The target is a peptidase S26 domain-containing protein.

Target sequence: MALALTLIAGSLIALSVHQKVPAVVYNPSASAPLGYYRTLPATPLKWGDWVLVEAPDFARRLADSRGYLPANVPMIKAVAALAGDRICADGNRITINGTVAAVRLRIDHRGRPLPWWTGCRTLTNGEIFVLNRAAPSSFDGRYFGPMSRQSVLARLVHL

Starting minibinder: MTEEERREAEIIAKMPPKIEAIRRLAEEKGSSPEALQYALAYFGLLIDPDDDTVFDEALDFLDL

Here is the predicted structure of the unmutated complex.
């Protein structure tokens, strides 16, 4: 039946098209400045830029199942580390190049365990580390570690 | 004004009424703050404001 093949092909095309970034996004969450953001090309990036990111698959599924954010919705985070930076997670502390950048919690507001990584790594050219430093409860790199630069959908400017 | 600037201004002008509609319907339903934030994040971060599907799906999170 030609319909089944058309649906499969159409789904792949639709998924590719649906990855297109809107010109403006709205942030309702206190983890970043509230309100509207203009989207811009994802390159170049620098420390402190706001970015729209597709979190790692396990983090997206966890966020969805816990009611933080739907799995198909990207996150707004700030660039905290880029290629050449060294990130470490030891106990509750996240450091970047030896300086404490964030503190993380063992459990969320409902007592459920949060993801936990340990150790140090120096980021490669294809990697990015994101933290909303002013938001102690932000679900970000303090829990899911660095991610691919390709996961950055857009750079954001607060309006 | 460029075509892109005009399009962006149209989007920004259309968003507040829909955001306010989501907030008001959530209040009328007695939705939890968490459910409201989930719906607003869905609409706000996947936006095409001319695409009623995204808006309707945001309302579905509020059981509306």
């Amino acid at each position: 039946m030609a319909l089944a093949l058309t649906l499969i092909a159409g789904s792949l095309i639709a998924l590719s098209v649906h990855q297109k970034v809107p010109a403006v996004v709205y942030n309702p969450s206190a983890s970043a400045p509230l309100g509207y953001y203009r989207t811009l090309p994802a390159t170049p990036l620098k420390w402190g830029d706001w970015v729209l990111v597709e979190a790692p698959d396990f983090a997206r599924r966890l966020a969805d199942s816990r009611g933080y954010l739907p799995a198909n919705v990207p996150m707004i985070k700030a660039v905290a580390a880029l290629a050449g930076d060294r990130i470490c997670a030891d106990g509750n502390r996240i450091t970047i190049n030896g300086t404490v950048a964030a503190v993380r919690l063992r459990i969320d507001h409902r007592g459920r365990p949060l993801p936990w990584w340990t150790g140090c790594r120096t980021l490669t050219n294809g990697e990015i580390f994101v933290l909303n430093r002013a938001a102690p409860s932000s679900f970000d790199g303090r829990y899911f570690g660095p991610m691919s630069r390709q996961s950055v959908l857009a750079r954001l400017v607060h309006l | 004004m460029t075509e892109e600037e005009r399009r962006e201004a149209e989007i920004i002008a259309k968003m507040p009424p829909k955001i306010e509609a989501i907030r008001r319907l959530a209040e009328e339903k007695g939705s939890s703050p968490e459910a409201l934030q989930y719906a607003l994040a869905y609409f706000g971060l996947l936006i095409d404001p001319d695409d009623d599907t995204v808006f309707d799906e945001a309302l579905d999170f509020l059981d509306l």

All structures and changes in binding described here come from computation, not from measurement.

## Mutant 1: positions 19, 40, 41 and 42

The binder mutant Ile19Thr, Leu40Lys, Ala41Lys, Tyr42Leu is predicted to bind far worse than the starting design, our first working design. Originally, Ile19 in helix 1 rests on target Tyr26, while in helix 2 Leu40 meets target Pro28 and Tyr42 covers target Pro70 and Val73. The mutant has no reliable docked structure. Two lysines beside a nonpolar patch may be costly, but the four effects cannot be separated.

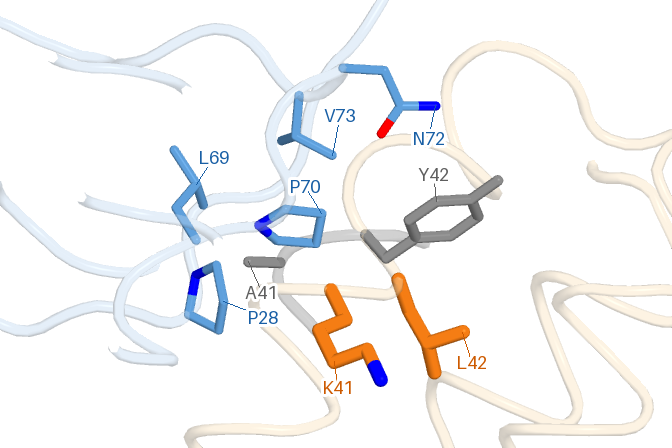
Tyr42Leu and Ala41Lys overlaid on the earlier pose near target Pro28, Pro70 and Val73, with old side chains gray, new ones orange and target residues blue. In every panel, a dashed line is a polar contact in that particular model; the text goes by what most predictions agree on, which may be fewer bonds.

## Mutant 2: position 46

Leu46Ile brings no change in predicted binding. Isoleucine keeps leucine's contact with target Val73 and adds the neighboring Asn72. The site apparently accepts either branching pattern, and Leu46 stays.

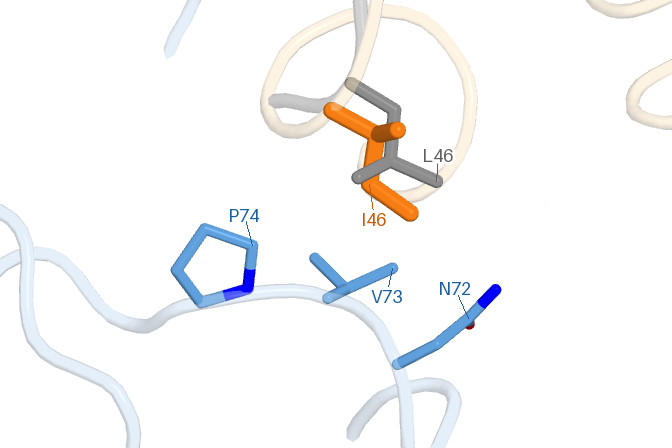
Leu46Ile beside target Asn72, Val73 and Pro74.

## Mutant 3: positions 8, 15, 19 and 38

With Glu8Trp, Met15Tyr, Ile19Phe and Tyr38Trp, modelled binding drops steeply. In the working design, Glu8 forms a salt bridge with target Arg38, Met15 lies against target Tyr26 and Tyr36, and the binder's Tyr38 hydrogen-bonds to target Asp64. No convincing complex emerges for the mutant, perhaps because four enlarged side chains overcrowd the interface.

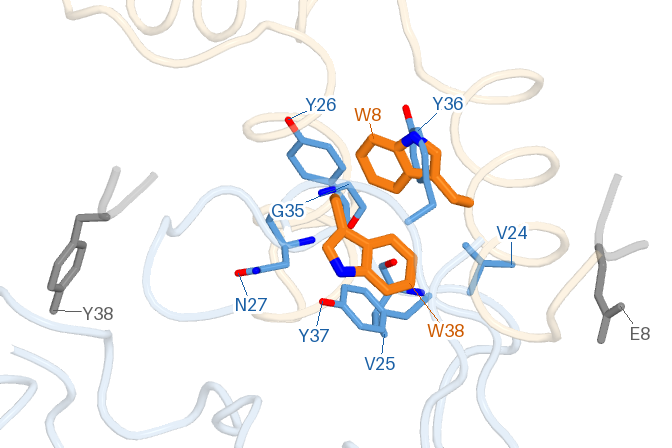
Tyr38Trp and Glu8Trp overlaid on the earlier pose, with target Val24, Tyr26 and Tyr36.

## Mutant 4: positions 25 and 45

For Leu25Arg with Leu45Val, the predicted consequence is a gain in binding. Binder position 25 has no lasting target contact before or after. In helix 2, Leu45 reaches target Val25, Val73 and Ile76, whereas valine touches Val73 and Pro74. The binder's Tyr38 also loses target Tyr68.

The shorter side chain may seat the helix more comfortably, although neither mutation is tested alone. Both enter the working design.

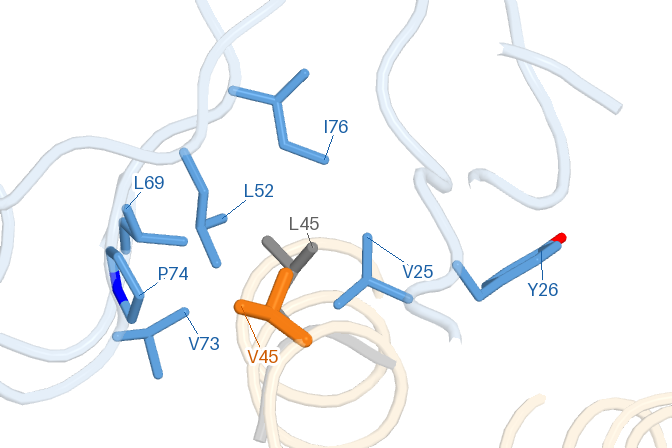
Leu45Val among target Val25, Val73, Pro74 and Ile76.

## Mutant 5: positions 8 and 37

The Glu8Gln, Gln37Ile mutant looks like a far weaker binder in the model, and it docks differently. Neutral Gln8 gives up target Val24 and the salt bridge to target Arg38, touching Pro22 instead. In helix 2, position 37 trades target Ser29 for Tyr26 while keeping Pro28. Either mutation could be behind the rearrangement.

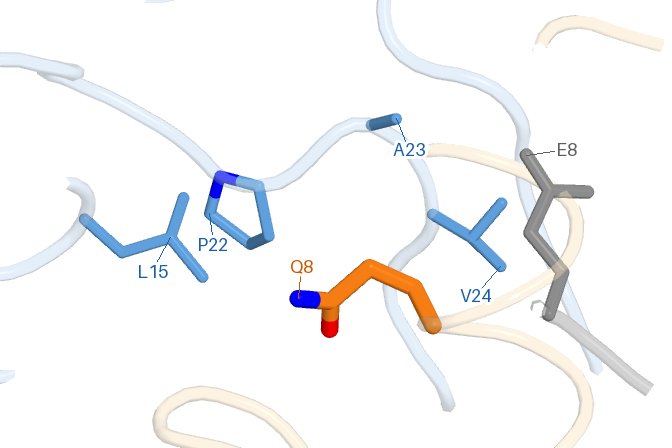
Glu8Gln near target Pro22, Ala23 and Val24, with the old binder overlaid on the new pose.

## Mutant 6: position 15

Met15Gln gives a better predicted binder and joins the working design. Both side chains lie against target Tyr36, so the local contact does not explain the gain. Elsewhere, binder Glu8 picks up target Leu159 and binder Asp50 forms a salt bridge with target Lys20, which suggests an indirect benefit.

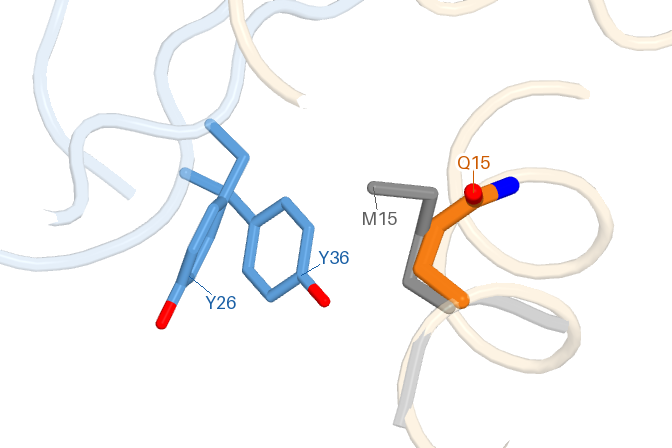
Met15Gln beside target Tyr26 and Tyr36.

## Mutant 7: positions 38, 42, 45 and 46

Combine Tyr38Ile, Tyr42Leu, Val45Asp and Leu46Tyr, and computed binding falls sharply, leaving no dependable pose. These helix 2 residues normally cover target Leu69, Pro70, Val73 and Pro74. Burying aspartate there would strip water from a charge, a plausible penalty, but two aromatic rings are lost at the same time.

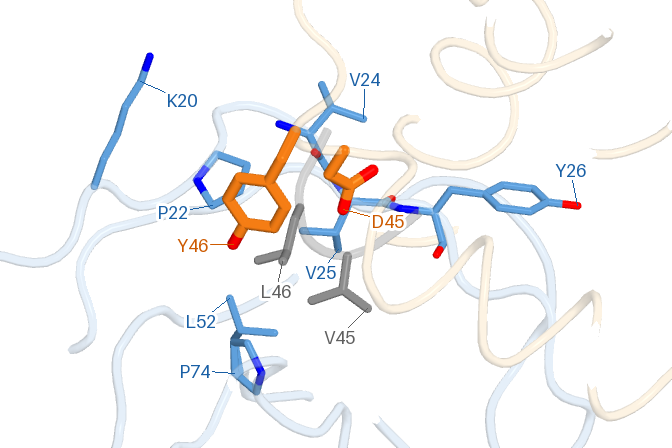
Leu46Tyr and Val45Asp overlaid on the earlier pose, with target Val25, Leu52 and Pro74.

## Mutant 8: positions 8, 19, 34 and 46

The expected effect of Glu8Tyr, Ile19Trp, Glu34Asp and Leu46Glu is a large loss of binding. The working design has salt bridges from Glu8 to target Arg38 and from Glu34 to target Arg110, while Ile19 and Leu46 make nonpolar contacts. The mutant cannot be placed with confidence. A carboxylate facing target Val73 is one suspect, and the added bulk in helix 1 is another.

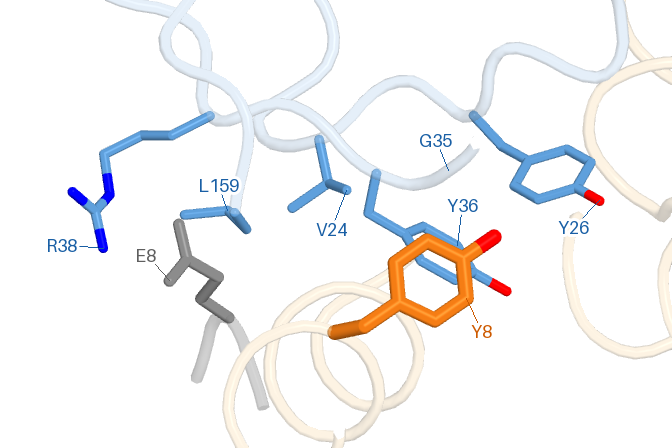
Glu8Tyr overlaid on the earlier pose near target Val24, Arg38 and Leu159.

## Mutant 9: positions 15, 38, 44 and 47

The Gln15Glu, Tyr38Leu, Gly44Met, Ile47Leu mutant is modelled as a far poorer binder, with no trustworthy complex. In the working design, Gly44 makes a backbone-to-backbone hydrogen bond with target Tyr26, and Ile47 in the following loop touches target Val25. So close a backbone approach may leave no room for methionine. Losing the ring of binder Tyr38 or adding charge beside target Tyr36 could also contribute.

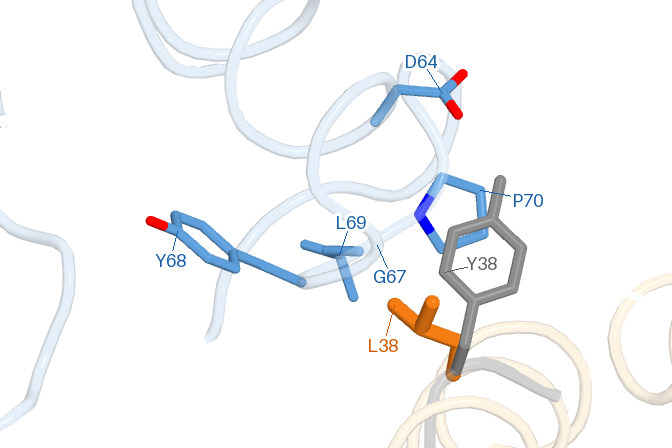
Tyr38Leu overlaid on the earlier pose near target Asp64, Leu69 and Pro70.

## Mutant 10: positions 37 and 61

Gln37His with Phe61Trp makes no real difference to predicted binding and is not kept. Gln37 hydrogen-bonds to the backbone of target Pro28, whereas histidine rests on Ser29. In helix 3, Phe61 only grazes target Pro70, and tryptophan makes no lasting contact. The bridge from binder Asp50 to target Lys20 also disappears, so none of these interactions seems essential.

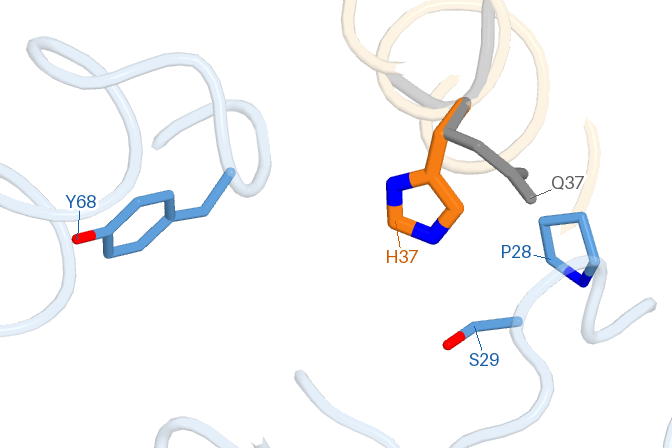
Gln37His near target Pro28, Ser29 and Tyr68.

## Mutant 11: positions 15, 16, 20 and 27

With Gln15Met, Pro16His, Glu20Gln and Glu27Arg, all in helix 1, predicted binding rises. The restored Met15 touches target Val24 as well as Tyr36. Pro16 only brushes Tyr36, but histidine hydrogen-bonds to it. Binder positions 20 and 27 make no persistent contact in either form.

Among other shifts, binder Ile19 gains target Tyr36 and binder Arg23 hydrogen-bonds to target Tyr26, while the bridge from binder Glu34 to target Arg110 is lost. Removing a proline may let the helix settle against the two tyrosines, but the credit belongs to the set. All four mutations are carried forward.

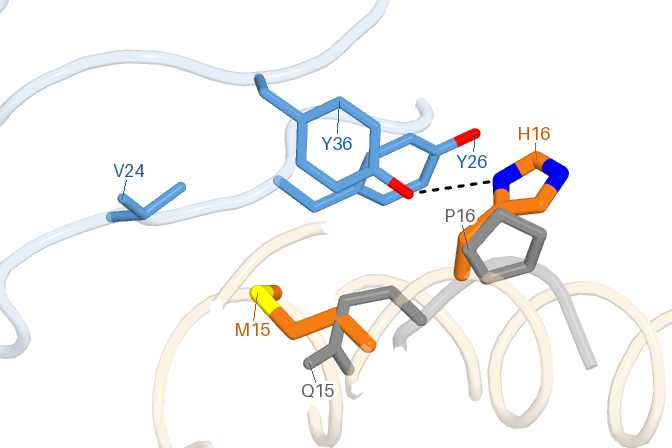
Gln15Met and Pro16His beside target Val24, Tyr26 and Tyr36.

## Mutant 12: positions 11 and 46

For Ile11Leu with Leu46Phe, the model indicates a loss of binding. Position 11 still touches target Val24, and Phe46 keeps target Val73 while adding Asn72. These contacts do not explain the decline, though a poorer fit in shape at either site could.

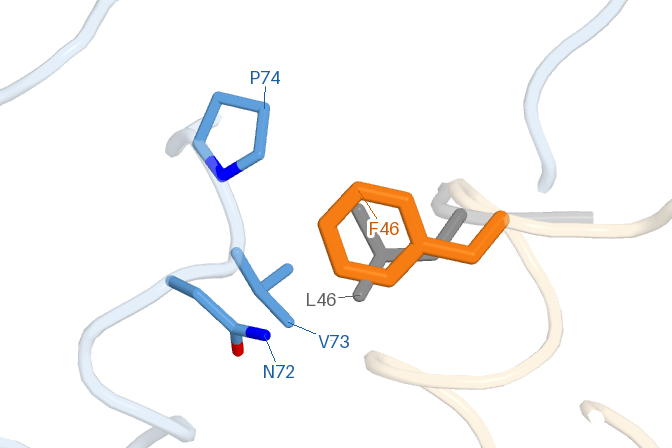
Leu46Phe beside target Asn72, Val73 and Pro74.

## Mutant 13: position 12

The Ile12Phe mutant is predicted to bind far worse than the working design. Both residues contact target Tyr36 from helix 1, and binder Met15 even gains target Val25. No lost contact accounts for the result. The rigid ring may simply be too large for this site.

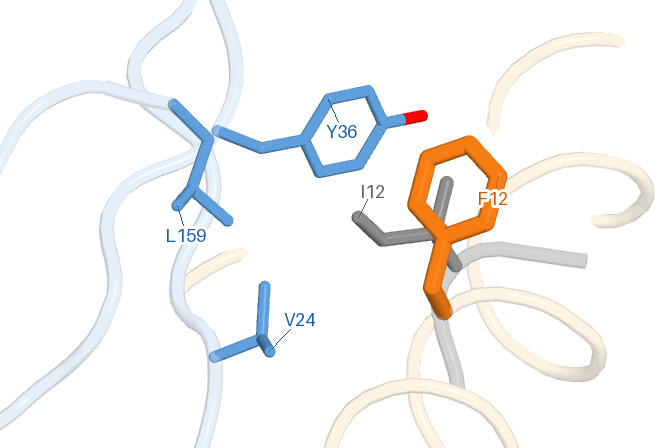
Ile12Phe near target Val24, Tyr36 and Leu159.

## Mutant 14: positions 38 and 42

Tyr38His with Tyr42His yields a much weaker predicted binder. His38 remains against target Gly67, Leu69 and Pro70, but its hydrogen bond goes to the Gly67 backbone rather than Asp64. His42 loses target Pro70 and barely reaches Val73, and binder Ala41 leaves target Pro28. Smaller, more polar rings probably cover this nonpolar surface less well.

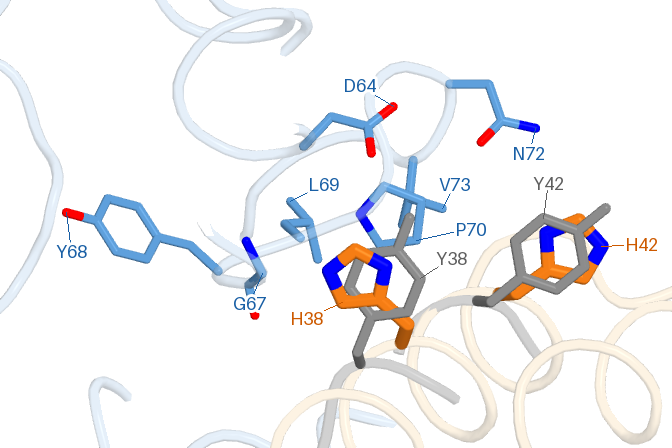
Tyr38His and Tyr42His along target Asp64, Gly67, Leu69, Pro70 and Val73.

## Mutant 15: positions 8 and 23

With Glu8Asp and Arg23Met, modelled binding drops heavily and the binder shifts. Asp8 keeps the charge but no longer holds target Val24 or Arg38, and Met23 loses arginine's hydrogen bond to target Tyr26. Binder Ala41 and Leu46 also lose their contacts. Shorter reach at position 8, the missing hydrogen bond, or both may loosen the whole interface.

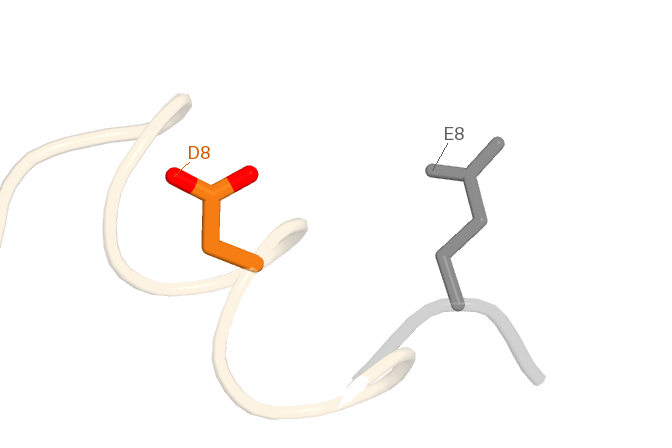
Glu8Asp with the old binder overlaid on the new pose and no target residue near enough to draw.

## Mutant 16: position 11

The computed consequence of Ile11His is weaker binding. Histidine touches target Val24 just as isoleucine does, but a flat, polar ring is probably a poorer partner for valine. Mutant 12 also replaces Ile11 and declines, so the branched shape may matter too.

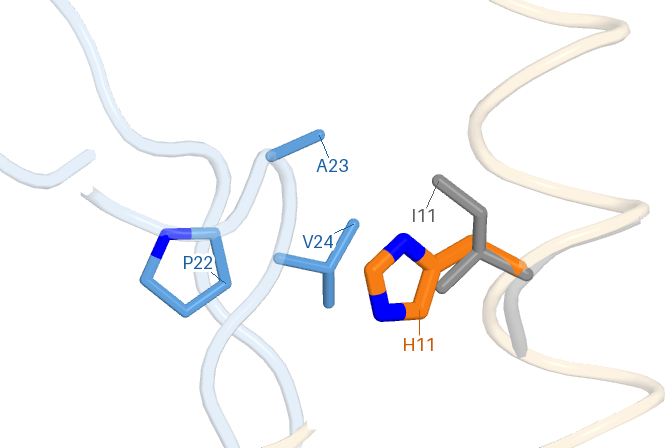
Ile11His beside target Pro22, Ala23 and Val24.

## Mutant 17: positions 8 and 47

The Glu8Arg, Ile47Val mutant looks neither better nor worse in predicted binding, and is not adopted. Arg8 still lies against target Val24 and Arg38, although like charges now replace the salt bridge. Val47 has a weaker hold on target Pro22, while binder Ile12 gains target Val24. The salt bridge therefore appears dispensable, and packing by a long, flexible side chain may count for more.

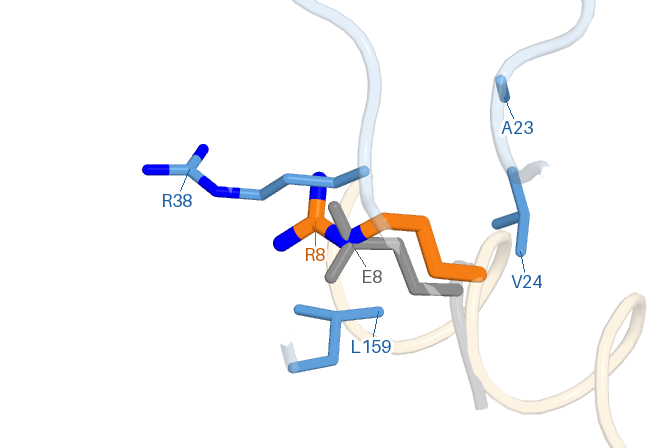
Glu8Arg near target Val24, Arg38 and Leu159.

## Mutant 18: position 38

Tyr38Phe leaves predicted binding unchanged, so tyrosine stays. Phenylalanine cannot hydrogen-bond to target Asp64, yet it touches that residue, keeps Gly67, Leu69 and Pro70, and adds Tyr68. The ring seems to matter more than its hydroxyl.

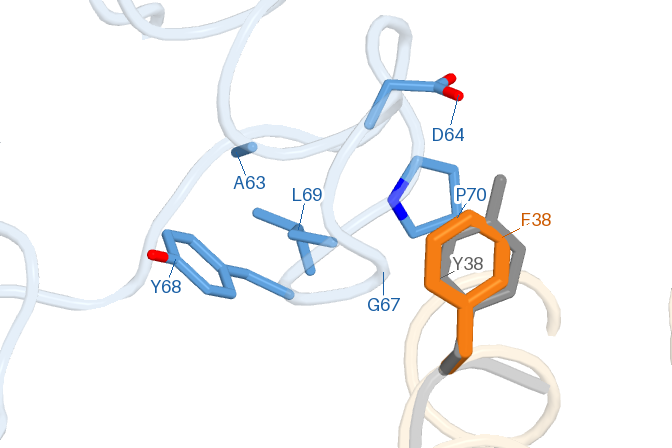
Tyr38Phe against target Asp64, Gly67, Tyr68, Leu69 and Pro70.

## What the target favors

The best design is mutant 11, which is predicted to bind far better than the start and has a confidently modelled interface. Its net mutations are Pro16His, Glu20Gln, Leu25Arg, Glu27Arg and Leu45Val.

Final sequence: MTEEERREAEIIAKMHPKIQAIRRRAREKGSSPEALQYALAYFGVLIDPDDDTVFDEALDFLDL

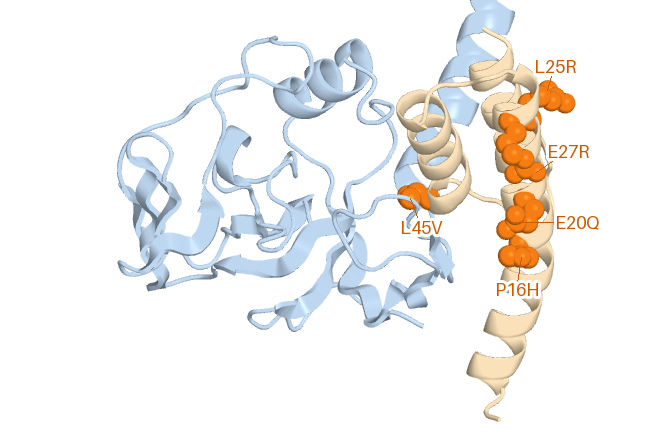
The final complex, with the target pale blue, the binder pale orange and side chains that differ from the start as orange spheres.

On helix 1, the predictions favor aliphatic residues against target Val24, Tyr26 and Tyr36, especially Ile11 and Ile12, supported by Ile19. Binder position 15 accepts methionine or glutamine, His16 and Arg23 supply hydrogen bonds to the target tyrosines, and position 8 accepts glutamate or arginine.

On helix 2, they favor tyrosine or phenylalanine at 38 and tyrosine at 42 around target Pro70, with Leu40 and Ala41 against target Pro28. Gly44 provides the backbone bond to target Tyr26, while Val45 and leucine or isoleucine at 46 cover target Val73.

They argue against phenylalanine at binder position 12 and histidine at 11. Less certainly, because these come from combined mutations, they also disfavor a side chain at 44, histidines at 38 and 42, and charges at 40, 41, 45 or 46.